Scientist: The target is a TetR family transcriptional regulator from Burkholderiaceae: MKTYNPESAPEPEAWLELDEQERIVLVEAWHRAAHIKLPNVTAHAAFHTIVENQIALNLEPVVRAMHRLTTAGLTRHDAIHAIASVVAEHVFDVLNTGKRDDTDASQARYLAAVERLTAATWRESGD

The starting nanobody, numbered sequentially along its chain, is: EVQLQASGGGLVQPGGSLRLSCAASGITDDPIILSWYRQAPGKQREVVATIIYPDFTLYQDSVEGRFTISRDMAKNTVYLQMNSLKPEDTAVYFCNALKVRGGFEQYWGQGTQVTVSS

Predicted structure:
């Protein structure tokens, strides 16, 4: 895989064959080439990549959220951003608890947050 | 299976420095977030520094400017350089990996004791 464009879903097997550093570099390169101003492009690229990984793994709540968001009028890239914001929030919650968490319960909280995400709530929070 | 081993603790005077190392094994895919935590006696374990792959770093306010988290990709090792150490930095330090592929799975290392005392 030579290039990445978030508006075109990558082939799942080809995407998952890359190591994570390669995926993040592809995502970061696209954001820089598109001249999108970001406070921290590397952190953004990392969370964006996590969402693409989950889509490629066919994680059903994420796939449903992508469909819901794009049907509501978001571009594929904006839908990924909306889910990435849920990923980031969940990661920081896990880090801040400071104790062994029940992995199944933590996963369930993340997936529930993804299921609650709508285009309306994201548009209201985004600007 | 991810396994983490922290080392490099010890006794140091206030103002001194230590470098902690956390060797990781069983990592076959690098979608992990690496953190250092500490736990002082009678207190809850707290996150001190986090590195989000490859180079985005976050620090607890009390250590920012004094501690630096870094990673050596070739050695699968994460480091915590601790400078200007204070008695309140005395704790057991733990490394943590958060694996985010397919789910959110935490892996903990055994701790290493850091004691800052005159």
């Amino acid at each position: 895989m030579k290039t990445y464009n978030p508006e075109s879903a990558p082939e799942p097997e080809a995407w998952l064959e890359l190591d994570e550093q390669e995926r993040i570099v592809l995502v970061e390169a696209w954001h820089r080439a598109a001249h999108i101003k970001l406070p921290n492009v590397t952190a953004h690229a990392a969370f964006h990549t996590i969402v693409e990984n989950q889509i490629a793994l066919n994680l059903e709540p994420v796939v449903r959220a992508m469909h819901r968001l794009t049907t509501a009028g978001l571009t594929r890239h904006d839908a990924i951003h909306a889910i990435a914001s849920v990923v980031a929030e969940h990661v920081f919650d896990v880090l801040n608890t400071g104790k062994r968490d029940d992995t199944d319960a933590s996963q369930a909280r993340y997936l529930a947050a993804v299921e609650r995400l709508t285009a309306a709530t994201w548009r209201e929070s985004g600007d | 299976e991810v396994q983490l081993q922290a080392s490099g603790g010890g006794l140091v005077q206030p103002g001194g420095s230590l470098r902690l190392s956390c060797a990781a094994s069983g990592i076959t895919d690098d979608p992990i977030i690496l953190s250092w935590y500490r736990q002082a006696p009678g207190k809850q374990r707290e996150v001190v520094a986090t590195i989000i792959y490859p180079d985005f770093t976050l620090y607890q306010d009390s250590v920012e400017g004094r501690f630096t988290i870094s990673r050596d990709m070739a050695k699968n090792t994460v480091y915590l350089q601790m400078n200007s150490l204070k008695p309140e930095d005395t704790a057991v330090y733990f490394c943590n990996a958060l694996k985010v592929r397919g789910g959110f799975e935490q892996y903990w290392g055994q701790g290493t004791q850091v004691t800052v005392s005159s």

Colleague: All structures here are computer models, and every effect on binding is predicted from them rather than measured.

Scientist: What does S35R+D55M do to the starting design, our first reference?

Colleague: It underperforms in silico by a wide margin. The binder's Ser35 in CDR1 only grazes target Leu95, and its Asp55 in CDR2 only grazes target Thr42. The mutant has no reliable pose, so there are no new contacts to interpret. Arginine may be too large and charged beside that leucine, but either replacement could be responsible. The reference stays.

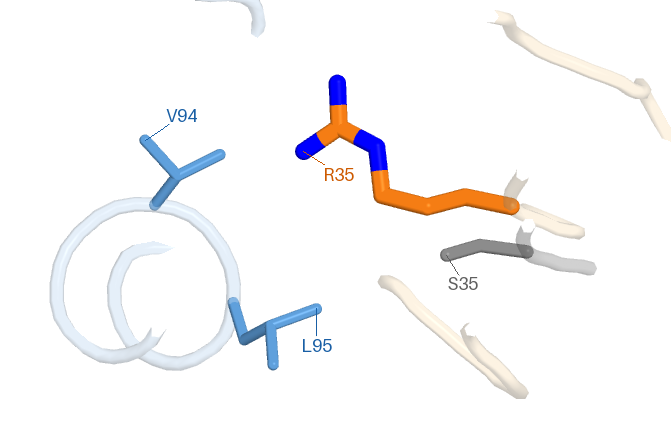
S35R near target Val94 and Leu95, with the old side chain gray, the new one orange and target residues blue. In every panel, a dashed line is a polar contact in that particular model; the description keeps to bonds found in a majority of the models.

Scientist: How about Y53R+G103D?

Colleague: It matches the reference in silico and is not kept. In CDR2, Tyr53 lies against target Gln21 and Ile24, whereas arginine lies against Ile24 and Thr42 and forms a salt bridge with Glu28. In CDR3, aspartate rests on target Gln107, which Gly103 hardly reaches. A new charge pair brings no net gain here, perhaps because exposed charges already interact well with water.

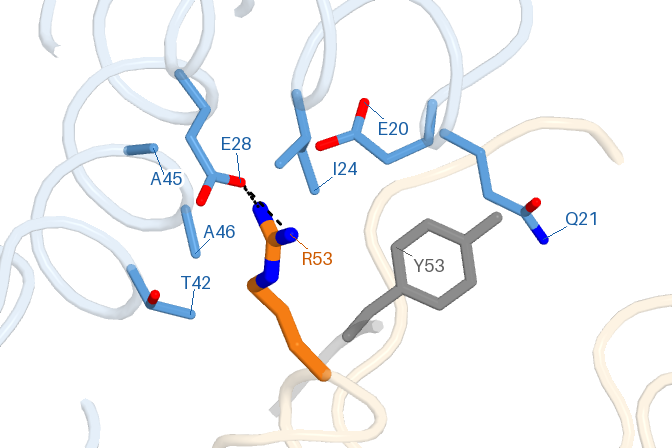
Y53R with target Gln21, Ile24, Glu28 and Thr42.

Scientist: And Y53L+P54H?

Colleague: Again the mutant is level in silico, so the reference stands. Leucine keeps the contact with target Ile24 but gives up Gln21. Histidine just brushes Gln21, where Pro54 sat against target Thr42, and binder Leu98 loses target Val91. Tyrosine, arginine and leucine all reach Ile24, which suggests that position 53 can manage without a ring.

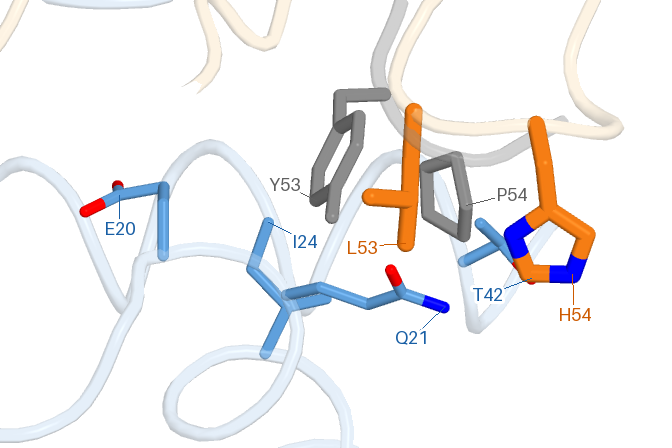
Y53L+P54H with target Glu20, Gln21, Ile24 and Thr42.

Scientist: What happens with D29G+F104H?

Colleague: That pair underperforms in silico and is dropped. Removing Asp29 from CDR1 takes a negative charge away from target Glu20, which ought to help. However, Phe104 in CDR3 nestles among target Val87, His90, Val91 and Tyr110, while the smaller, more polar histidine makes only glancing contacts, including His90, Val94 and Gln107. Lost hydrophobic packing is the likelier cause, though the replacements are not separated.

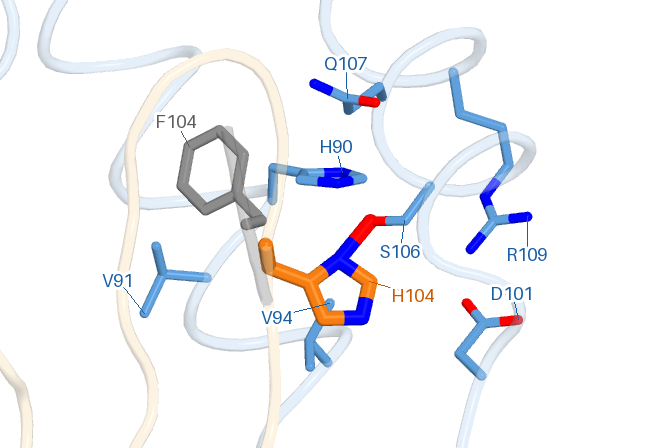
F104H with target His90, Val91, Val94 and Gln107.

Scientist: Where does F56D+G103R land?

Colleague: It outperforms the reference in silico and takes its place. In CDR2, Phe56 leans on target Asn40 and Ala43; aspartate keeps Ala43 and hydrogen-bonds to Asn40. Arg103 lies along target Gln107 and forms a salt bridge with target Asp104, and the backbone of binder Phe104 gains a hydrogen bond to Gln107. A long, positive side chain plausibly suits that acidic neighbor, but both replacements add polar contacts and neither can take sole credit.

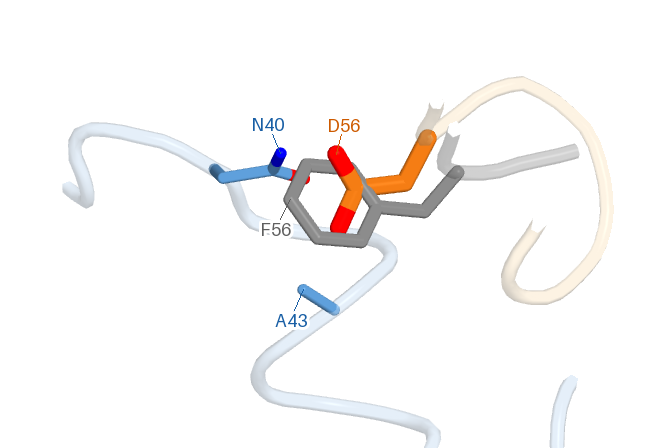
F56D with target Asn40 and Ala43.

Scientist: Building on that, what about T50Q+L58W+Q106D?

Colleague: The mutant underperforms in silico and is set aside. In the reference, CDR2 residues Thr50 and Leu58 touch target Leu95 and Phe92, while Gln106 in CDR3 rests on target Val94 and hydrogen-bonds to the backbone of Lys99. The mutant docks differently. Gln50 and Trp58 both meet target Arg116, and Asp106 forms a salt bridge with target Arg64 but sits near the like-charged Glu60. The added bulk and charge may not fit the original hydrophobic site.

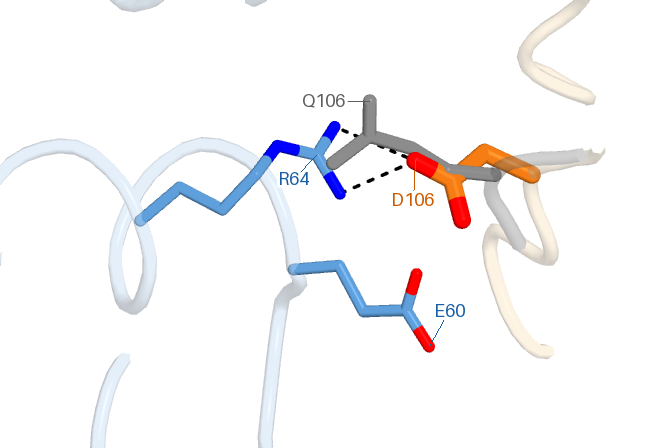
Q106D with target Glu60 and Arg64, the old binder laid onto the new pose.

Scientist: How does R101G+G102I fare?

Colleague: This CDR3 pair outperforms in silico and becomes the reference. Arg101 touches target Leu57 but brings its positive charge close to target Arg23. Glycine removes that charge and makes a backbone hydrogen bond to target Gln54. Next door, Ile102 takes over the Leu57 contact while keeping the backbone hydrogen bond that Gly102 makes to target Gln107. Together they seem to relieve repulsion while still covering the leucine.

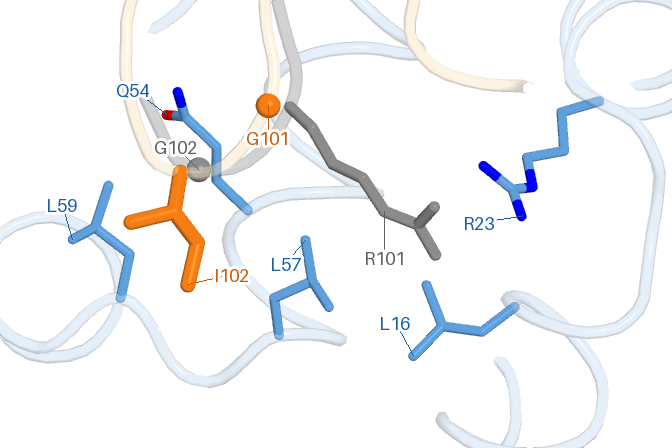
R101G+G102I with target Arg23, Gln54, Leu57 and Leu59.

Scientist: What does E105T do alone?

Colleague: It makes no real difference in silico and is not adopted. Neither glutamate nor threonine at this CDR3 position holds a steady contact with the target, which probably explains the indifference.

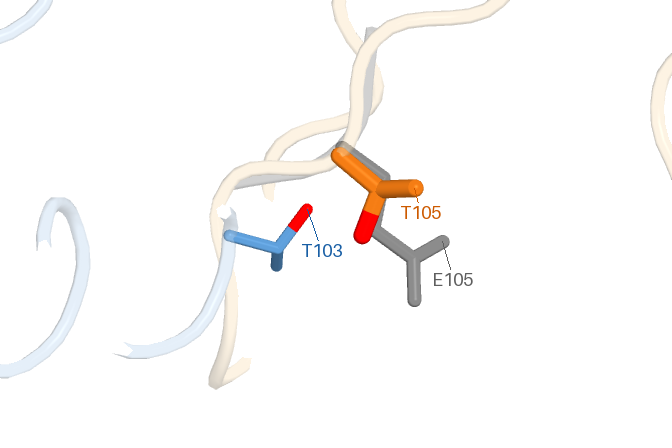
E105T near target Thr103.

Scientist: And D56M?

Colleague: It ties with the reference in silico, so aspartate stays. Both side chains rest on target Ala43, although binder Ile52 loses target Phe47 in the mutant. The aspartate's hydrogen bond to target Asn40 is no longer a steady feature of the reference, and its charge appears dispensable.

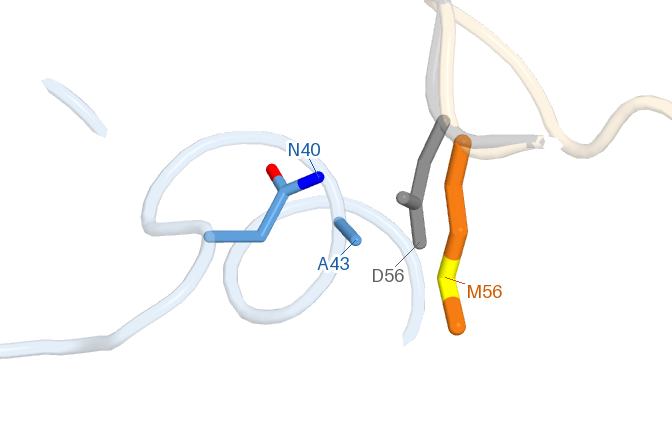
D56M with target Asn40 and Ala43.

Scientist: What about D56G+L58I?

Colleague: In silico the two designs are on a par, and the reference is unchanged. Glycine gives up target Ala43 and only skims Asn40 and Thr42, but binder Ile52 picks up Ala43. Ile58 reaches target Phe92, which Leu58 does not steadily touch in this reference. The gains may offset the loss, or position 56 may simply contribute little.

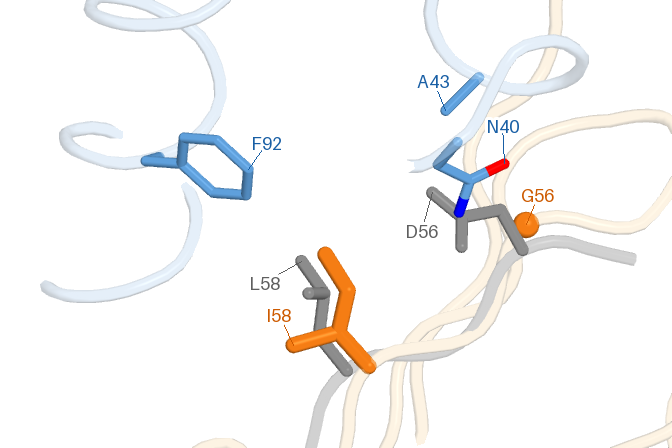
D56G+L58I with target Asn40, Ala43 and Phe92.

Scientist: How does P54K compare?

Colleague: It outperforms in silico and is carried forward. Proline and lysine both sit against target Thr42, so the local contact does not explain the gain. The differences lie elsewhere: binder Ile32 in CDR1 settles against target Glu20, Ile24 and Ile50, while binder Pro31 leaves Glu20 and Ile50, and binder Tyr53 loses a hydrogen bond to target Gln21. Removing the rigid proline may let the loops reseat, although histidine here, paired with Y53L, gives no benefit.

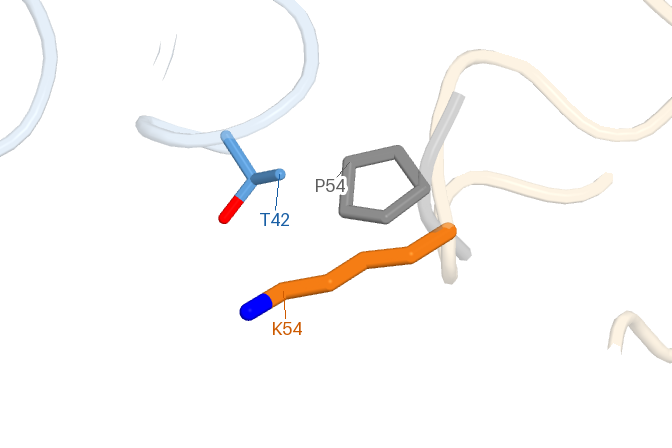
P54K with target Thr42.

Scientist: And L58I by itself?

Colleague: Performance in silico is essentially unchanged, and leucine stays. In the current reference Leu58 does touch target Phe92, and isoleucine, equally large and hydrophobic, does the same.

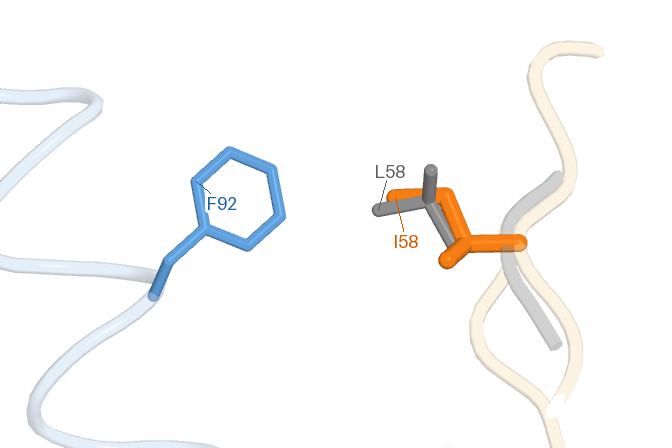
L58I with target Phe92.

Scientist: What if we combine them as L58I+E105T?

Colleague: The combination also draws level in silico and is not kept. Ile58 reproduces leucine's contact with target Phe92, and position 105 still has no steady partner. Two individually neutral replacements remain neutral together.

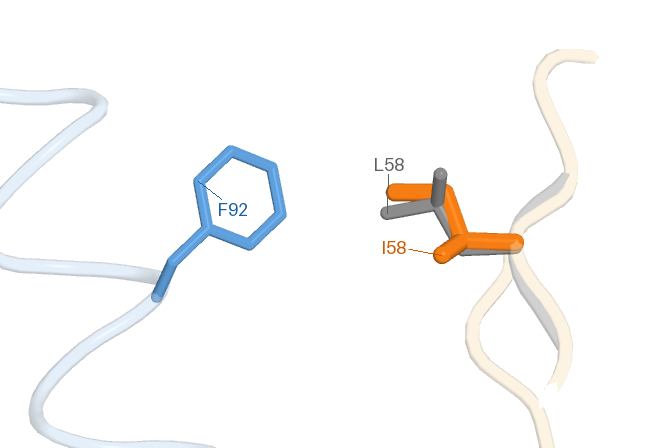
L58I with target Phe92, in the L58I+E105T mutant.

Scientist: What comes of I52S+F104I?

Colleague: It underperforms heavily in silico, and the reference holds. Ile52 in CDR2 fits against target Ala43, Phe47 and Phe92, and the small, polar serine keeps none of these. Ile104 retains target His90 and Tyr110, with a backbone hydrogen bond to Gln107, but loses the phenylalanine's contacts with Val87 and Val91. CDR1 also shifts, with binder Pro31 displacing Ile32 from target Glu20 and Ile50, and binder Lys54 gains a hydrogen bond to target Gln21. Stripping two hydrophobic patches at once probably accounts for the drop, though their shares are unknown.

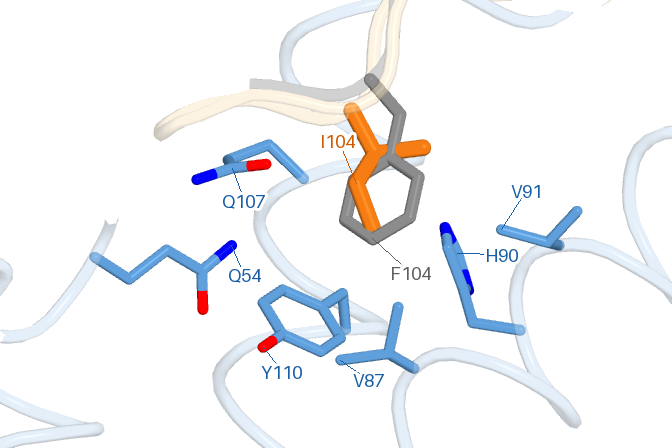
F104I with target Val87, His90, Val91, Gln107 and Tyr110.

Scientist: And D30I+I33A+E105T?

Colleague: This mutant outperforms in silico and becomes the reference. In CDR1, Asp30 hydrogen-bonds to target Gln21, whereas isoleucine lies against both Gln21 and Glu20, removing a negative charge near that glutamate. Ala33 keeps target Leu95 but lets go of Val91, and Thr105 only brushes target Asp102.

Around them, binder Ile32 trades target Glu20 and Ile24 for Phe47, binder Tyr53 gains target Ala46, and binder Leu98 gains target Leu95 as binder Thr50 loses it. The smaller alanine may give its neighbors room to repack. Since E105T is neutral in earlier mutants, the CDR1 pair is the likelier source, but neither replacement is isolated.

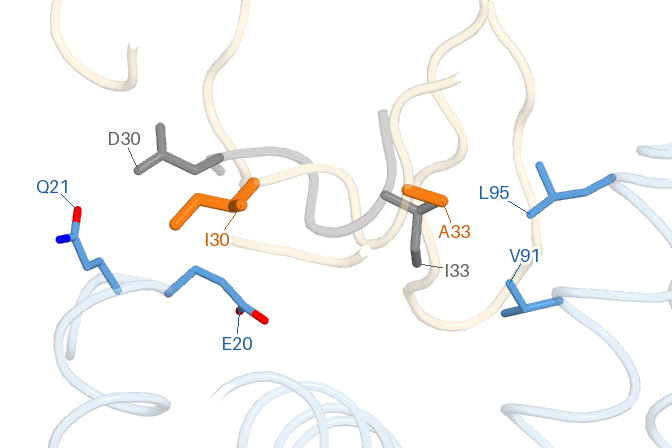
D30I+I33A with target Glu20, Gln21, Val91 and Leu95.

Scientist: Which design is best overall?

Colleague: That one, carrying D30I+I33A+P54K+F56D+R101G+G102I+G103R+E105T. It far outperforms the starting design in silico, with a confidently predicted interface. Its sequence is: EVQLQASGGGLVQPGGSLRLSCAASGITDIPIALSWYRQAPGKQREVVATIIYKDDTLYQDSVEGRFTISRDMAKNTVYLQMNSLKPEDTAVYFCNALKVGIRFTQYWGQGTQVTVSS

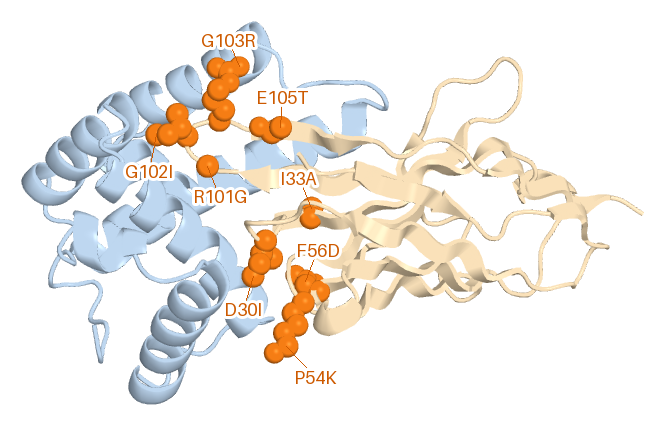
The final complex, with the target pale blue, the binder pale orange and side chains that differ from the start as orange spheres.

Scientist: So what does this target want from a binder?

Colleague: The predictions favor hydrophobic cover for its helices. Binder Phe104 sits on target His90, Val91 and Tyr110, and binder Ile52 on target Phe47 and Phe92. Binder Ile32 and Val100 meet target Ile50, binder Leu98 covers target Val91, Val94 and Leu95, and binder Ile102 reaches target Leu57 and Leu59.

Around that core, the favored design has glycine at 101, hydrogen-bonding through its backbone to target Gln54, and arginine at 103, pairing with target Asp104. It also has a nonpolar residue at 30, a small one at 33 and lysine at 54, of which only the lysine shows a gain by itself. Binder positions 53, 56 and 105 look tolerant, and 58 accepts leucine or isoleucine.

The predictions argue against smaller or more polar residues at 52 and 104, and against a positive charge near target Arg23, though that evidence comes from combined replacements. They also disfavor the bulkier or charged combinations S35R+D55M and T50Q+L58W+Q106D, which lose the modelled pose. An extra salt bridge does not guarantee better predicted binding, so preserving the hydrophobic core comes first.